Researcher: The target is the mini-circle protein from Actinomycetota.

Target sequence: MDPVLPDLDLDRRDEPRPDPDLRASLVAWLQHQRHEFQRKWRDLSPEQLAEWSIPPVELSVLGLVRHMQQMEHAYLSWGLGGGDRVEAYGDDDYAGGSAETAGEDLRLYLDEVARADAAIESTPTLETVGRGHGDPLGHTLIKMIDEYALHSGQAHMLRFAALGTLER

Starting minibinder: MTKKEQVQLLMQEALKKGVNPVRFLRWLEDNEFEALDSGLFRDKDGNVYTPLEVVEAFMEWEAKQ

Co-folded model of the target and the binder:
């Protein structure tokens, strides 16, 4: 079993279809953005995940995974749901990962996405303020879509450089 | 120089110029750029570019949008 990506479907998916229900639309776009981000991991070895593949920039695909795990927690799992705020990596999210930690880092991210989804489902309306951060759900969904779009672009560049190809 | 090193140079040039990653990568896809064994890049029309020239072509295209 490949401990990094054993069973994820990382094939390209179409953008969400238009939905007149704004909440449904924002949730669908968040799911689309998560999928696009995860697709950038495809076919990368643990070493390639952790590589600073565009020197001298100290950034790897794995560093972005670690960062997005903390964003999912801060804005969604904890931000909406409350409870204990946990920083899995603190200030060391971008820099701390390695080939040896890649499997755990990916697992922690996927686990956090599941917790974030539960927090979204338990938040009744787009206007409901999160119990952790105090911001409305609608604002938080837009913020996360924006963060994913930026970081997916970064991950895509890092992926191409790590693989030495422009083939998707 | 390997293809990996050449793709790294392309991405380094893109970051140095501050291009938007999503727009740049979409433009690369639309123009079907491919890395050649020579260390150059070729678009769908057969034009051939160094890494810097690819980024400059994108910036020129973007400025006209």
């Amino acid at each position: 079993m490949d401990p990094v990506l054993p069973d994820l479907d990382l094939d390209r998916r179409d953008e969400p279809r238009p939905d007149p229900d704004l909440r449904a639309s924002l949730v669908a776009w968040l799911q689309h953005q998560r999928h696009e981000f995860q697709r950038k991991w495809r076919d990368l070895s643990p070493e390639q995940l952790a590589e600073w593949s565009i020197p001298p920039v100290e950034l790897s695909v794995l560093g972005l995974v670690r960062h997005m795990q903390q964003m999912e927690h801060a804005y969604l799992s904890w931000g909406l749901g409350g409870g204990d705020r946990v920083e899995a990596y603190g200030d060391d999210d971008y820099a701390g990962g390695s080939a040896e930690t890649a499997g755990e880092d990916l697992r922690l991210y996927l686990d956090e996405v599941a917790r974030a989804d539960a927090a979204i489902e338990s938040t009744p309306t787009l206007e409901t303020v999160g119990r952790g951060h105090g911001d409305p759900l609608g604002h938080t969904l837009i913020k996360m879509i924006d963060e994913y779009a930026l970081h997916s672009g970064q991950a895509h560049m890092l992926r191409f450089a790590a693989l030495g190809t422009l083939e998707r | 120089m390997t293809k990996k090193e050449q793709v790294q140079l392309l991405m380094q040039e893109a970051l140095k110029k501050g291009v938007n990653p999503v727009r740049f990568l979409r433009w690369l896809e639309d123009n079907e750029f491919e890395a050649l064994d020579s260390g150059l890049f070729r678009d769908k029309d057969g034009n051939v570019y160094t890494p810097l020239e690819v980024v400059e072509a994108f910036m020129e295209w973007e400025a006209k949008q």

Modeller: Every structure here is predicted, and each binding outcome is computed from those structures rather than measured.

Researcher: What does M11I do in the binder's first helix?

Modeller: It is predicted to bind worse. Binder M11 lies against a hydrophobic patch formed by target I54, M157 and F160. Isoleucine is also hydrophobic, but its shorter, branched side chain may not reach across that patch. The mutant cannot be placed reliably, so its contacts are unknown.

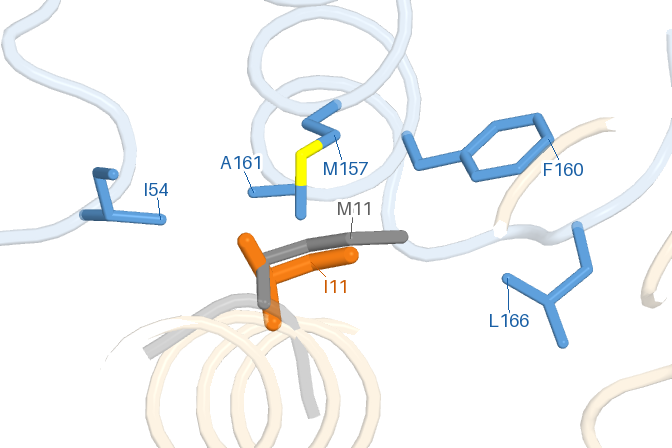
Binder M11I beside target I54, M157 and F160, with the old side chain gray, the new one orange and target residues blue. Here and below, any dashes link polar atoms that lie close in one sampled model; some don't hold up in repeat predictions, and the text doesn't count them.

Researcher: And V7N, one turn earlier?

Modeller: Predicted affinity is lower. Binder V7 rests against target F160 and the loop residues G164 and T165. No dependable binding arrangement emerges for the mutant, but a polar amide plausibly suits the surface of F160 less well than valine does.

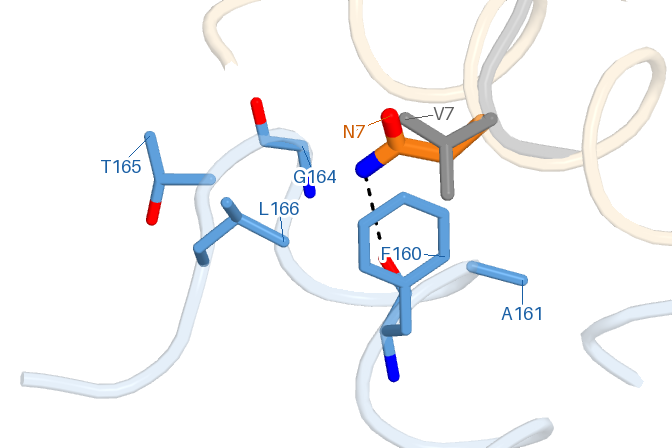
Binder V7N near target F160, G164 and T165.

Researcher: What about V7M at the same position?

Modeller: The calculation disfavors it, so V7 stays. This mutant's placement is also uncertain. Since methionine is nonpolar, hydrophobicity alone seems insufficient, and the space beside target F160, G164 and T165 may need a compact side chain as well.

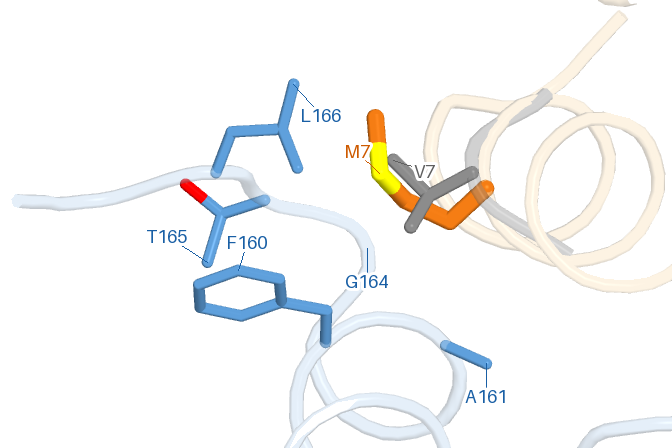
Binder V7M with target F160, G164 and T165.

Researcher: How does L25V fare, in the binder's second helix?

Modeller: It is predicted to bind far better and becomes the parent sequence. Valine touches the same target residues as leucine: H156, M157 and F160. Elsewhere, binder P21 gains contact with target Q154, binder E29 hydrogen-bonds to target H156, and binder K4 trades simple contact with target A162 for a hydrogen bond to its backbone. The smaller side chain may let the binder settle more snugly against the target helix.

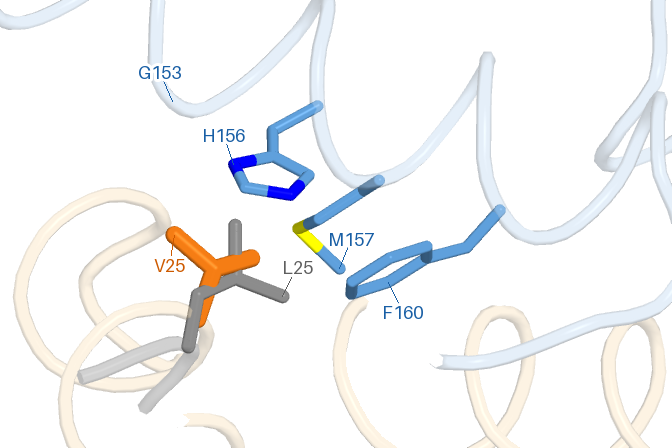
Binder L25V facing target H156, M157 and F160.

Researcher: Back in the first helix, what happens with L15W?

Modeller: Predicted affinity is higher, and W15 joins V25 in the parent sequence. Leucine contacts target I54 and M157, while tryptophan keeps those and extends to V57, L59 and Q154. Binder M11 also picks up target A161. The broad indole ring probably covers more of the largely hydrophobic surface between the target's loop and helix.

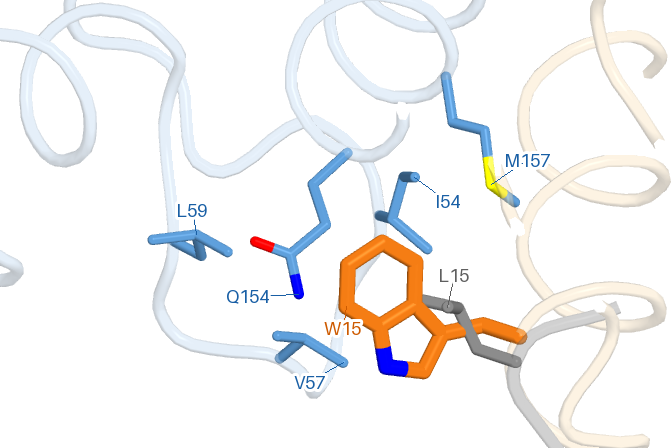
Binder L15W among target I54, V57, L59, Q154 and M157.

Researcher: What comes of Q8T in that same helix?

Modeller: Predicted binding is about the same, so Q8 stays. Glutamine hydrogen-bonds to the backbone of target S53, whereas the shorter threonine only grazes S53, P55 and A161. Binder K4 also loses its hydrogen bond to the backbone of target A162. These bonds seem to add little, perhaps because water can satisfy the same groups.

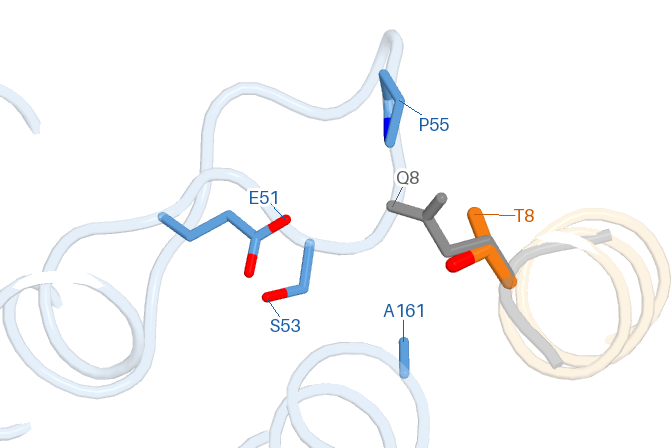
Binder Q8T alongside target S53, P55 and A161.

Researcher: How does M11D compare with the parent sequence?

Modeller: It is predicted to bind far worse. Methionine now contacts target I54, M157, F160 and A161, and the aspartate mutant has no trustworthy position on the target. The likely cost is burying a negative charge against nonpolar side chains while giving up methionine's reach.

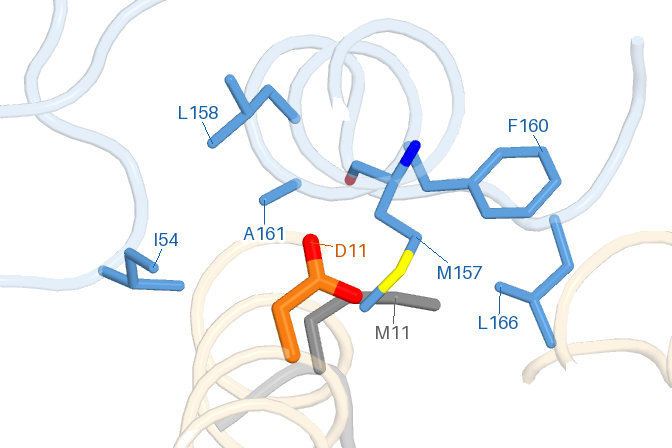
Binder M11D near target I54, M157, F160 and A161.

Researcher: And M11A?

Modeller: The calculation strongly disfavors it, and M11 is retained. Alanine touches only target I54, losing M157, F160 and A161, and binder V25 loses contact with target F160. No charge is introduced, so leaving the patch unfilled appears costly in itself. Together with isoleucine and aspartate, this suggests a need for a long, flexible, nonpolar side chain.

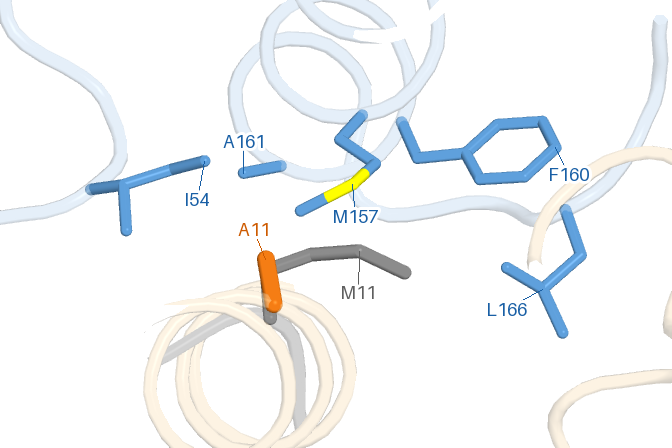
Binder M11A with target I54, M157, F160 and A161.

Researcher: What is the result for F24Q in the second helix?

Modeller: Predicted affinity is far lower, so F24 stays. Binder F24 makes only glancing contact with target M157, and the mutant's binding geometry is unresolved. The contacts do not explain so large a drop. The aromatic ring might support the binder's own fold in a way that glutamine cannot.

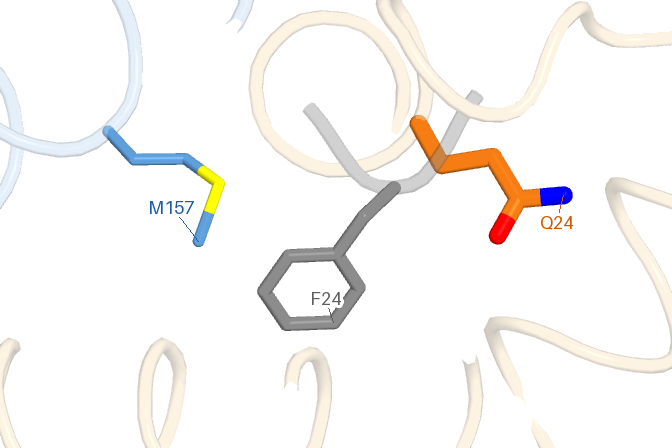
Binder F24Q next to target M157.

Researcher: What about P21H, earlier in that helix?

Modeller: The calculation has no clear preference, and the parent sequence keeps proline. Binder P21 sits against target G153, Q154 and M157. Histidine retains G153 and M157 but loses Q154, which suggests that neither the proline ring nor that contact is indispensable.

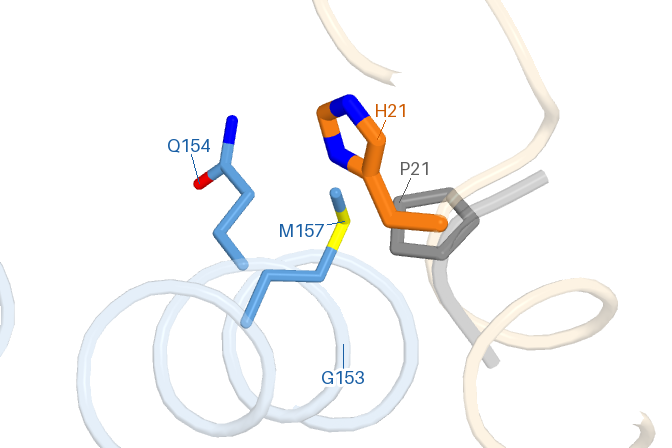
Binder P21H opposite target G153, Q154 and M157.

Researcher: And the neighboring substitution, V22T?

Modeller: This mutant is predicted to bind better, making the parent sequence L15W+V22T+L25V. Valine only brushes target A149 and G153, while threonine hydrogen-bonds to the backbone of both. Replacing a methyl with a hydroxyl hardly changes the size, so the gain probably comes from polar bonding where the helices approach closely.

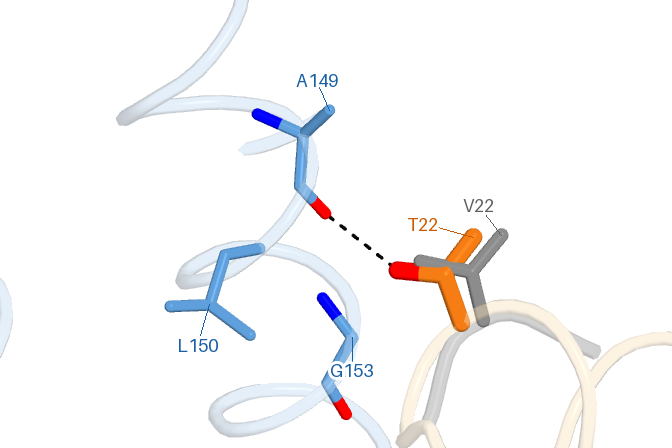
Binder V22T beside target A149, L150 and G153.

Researcher: What does V25F do on that background?

Modeller: It is predicted to bind far worse, so valine remains. Phenylalanine still meets target H156, M157 and F160, but binder P21 loses target L150 and Q154, both of which it touches in the current parent sequence. Binder K4 loses a hydrogen bond to the backbone of target A161 while gaining contact with A162. The ring may wedge the helices apart, consistent with valine also being favored over leucine.

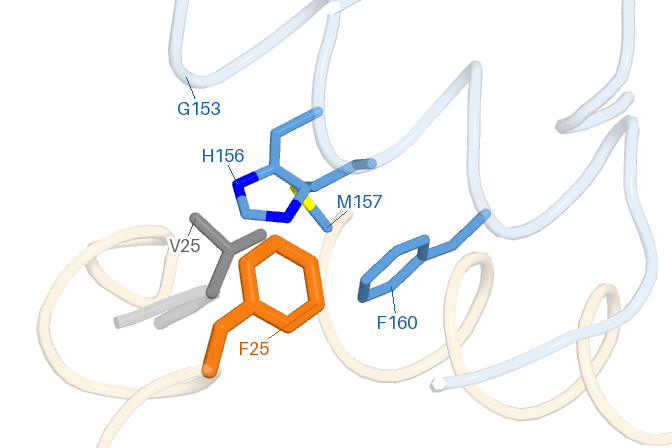
Binder V25F facing target H156, M157 and F160.

Researcher: Further along the second helix, how does E29D fare?

Modeller: Predicted affinity is essentially unchanged, and E29 is kept. In this parent sequence, glutamate only skims target H156 and R168. Aspartate lies against R168 and forms a salt bridge with it, while binder V25 loses target F160. The changes may cancel, or a salt bridge at the interface edge may be worth little.

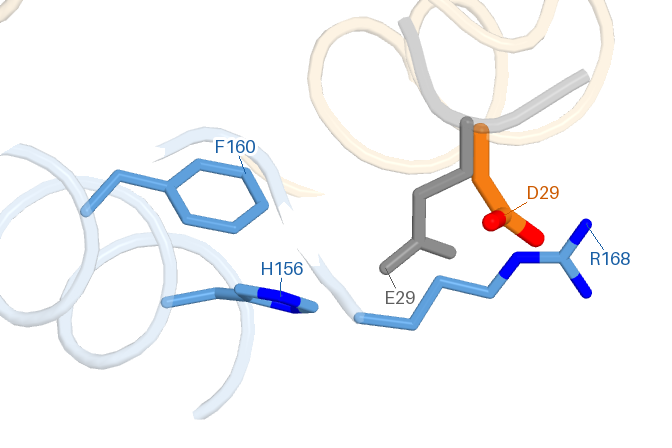
Binder E29D near target H156, F160 and R168.

Researcher: What happens with Q12Y in the first helix?

Modeller: It is predicted to bind about as well and is not carried forward. Glutamine contacts target I54 and P55 and hydrogen-bonds to the P55 backbone. Tyrosine instead lies along target I54, P56 and V57. Binder K4 loses its hydrogen bonds to the backbone of target A161 and A162, though it now rests against A162, and binder M11 loses target A161. The new loop contacts may merely offset those losses.

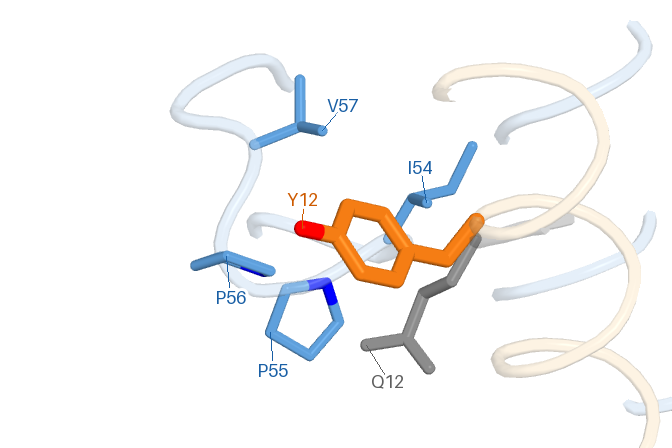
Binder Q12Y along target I54, P55, P56 and V57.

Researcher: And P21T?

Modeller: It is disfavored by the calculation, so proline stays. Threonine keeps target G153, Q154 and M157 and adds a hydrogen bond to the Q154 backbone, but loses L150. Binder T22 also loses its hydrogen bond to the backbone of target G153. Histidine is tolerated here in the earlier parent sequence with V22, so the cost may come from disturbing T22 and the local fit more than from removing proline itself.

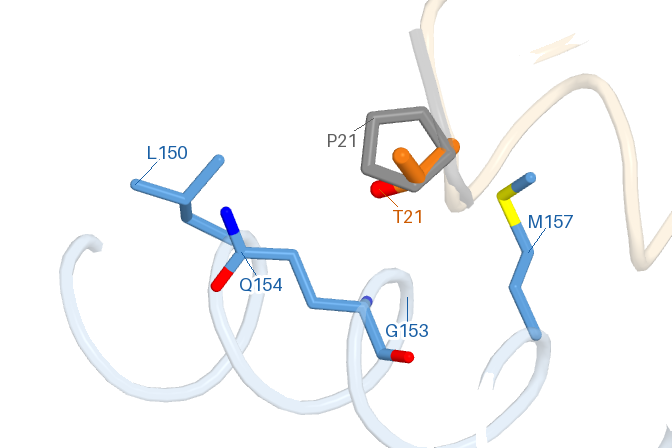
Binder P21T with target L150, G153, Q154 and M157.

Researcher: What does W27Y do in the second helix?

Modeller: Predicted binding stays level, and W27 is retained. Neither side chain makes consistent contact with the target, which probably explains why exchanging one aromatic for another matters little.

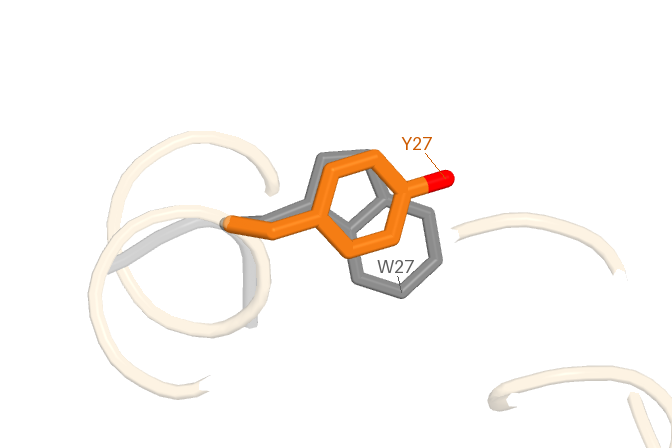
Binder W27Y, with no target residue near enough to be drawn.

Researcher: Which design comes out best overall?

Modeller: L15W+V22T+L25V, which is predicted to bind far better than the starting design and has a confidently modelled interface.

Final sequence: MTKKEQVQLLMQEAWKKGVNPTRFVRWLEDNEFEALDSGLFRDKDGNVYTPLEVVEAFMEWEAKQ

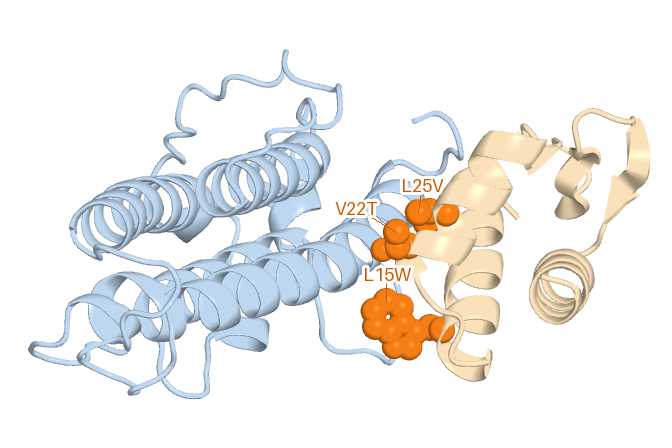
The whole final complex, with the target pale blue, the binder pale orange and the substituted side chains W15, T22 and V25 as orange spheres.

Researcher: What does this target want from a binder?

Modeller: The predictions favor closely fitted hydrophobic coverage of target I54, M157 and F160. On the binder, that means a long, flexible methionine at 11, a broad tryptophan at 15 reaching target V57 and L59, and compact valines at 7 and 25. Phenylalanine is favored at 24, where it touches target M157 in the final design and may support the fold.

Around that core, the predictions favor a small hydroxyl-bearing side chain at binder position 22, bonding to the backbone of target A149 and G153, with binder P21 seated alongside. Binder K4 forms a salt bridge with target E51, and binder L10 and F41 contact target L166, but no mutant tests those positions.

The calculation disfavors shortening or charging binder position 11, polarity or extra length at 7, bulk at 25, glutamine at 24 and threonine at 21. The substitutions at 8, 12, 27 and 29 make little predicted difference. A new hydrogen bond or salt bridge does not by itself raise predicted affinity, and seems most useful when the surrounding fit is preserved.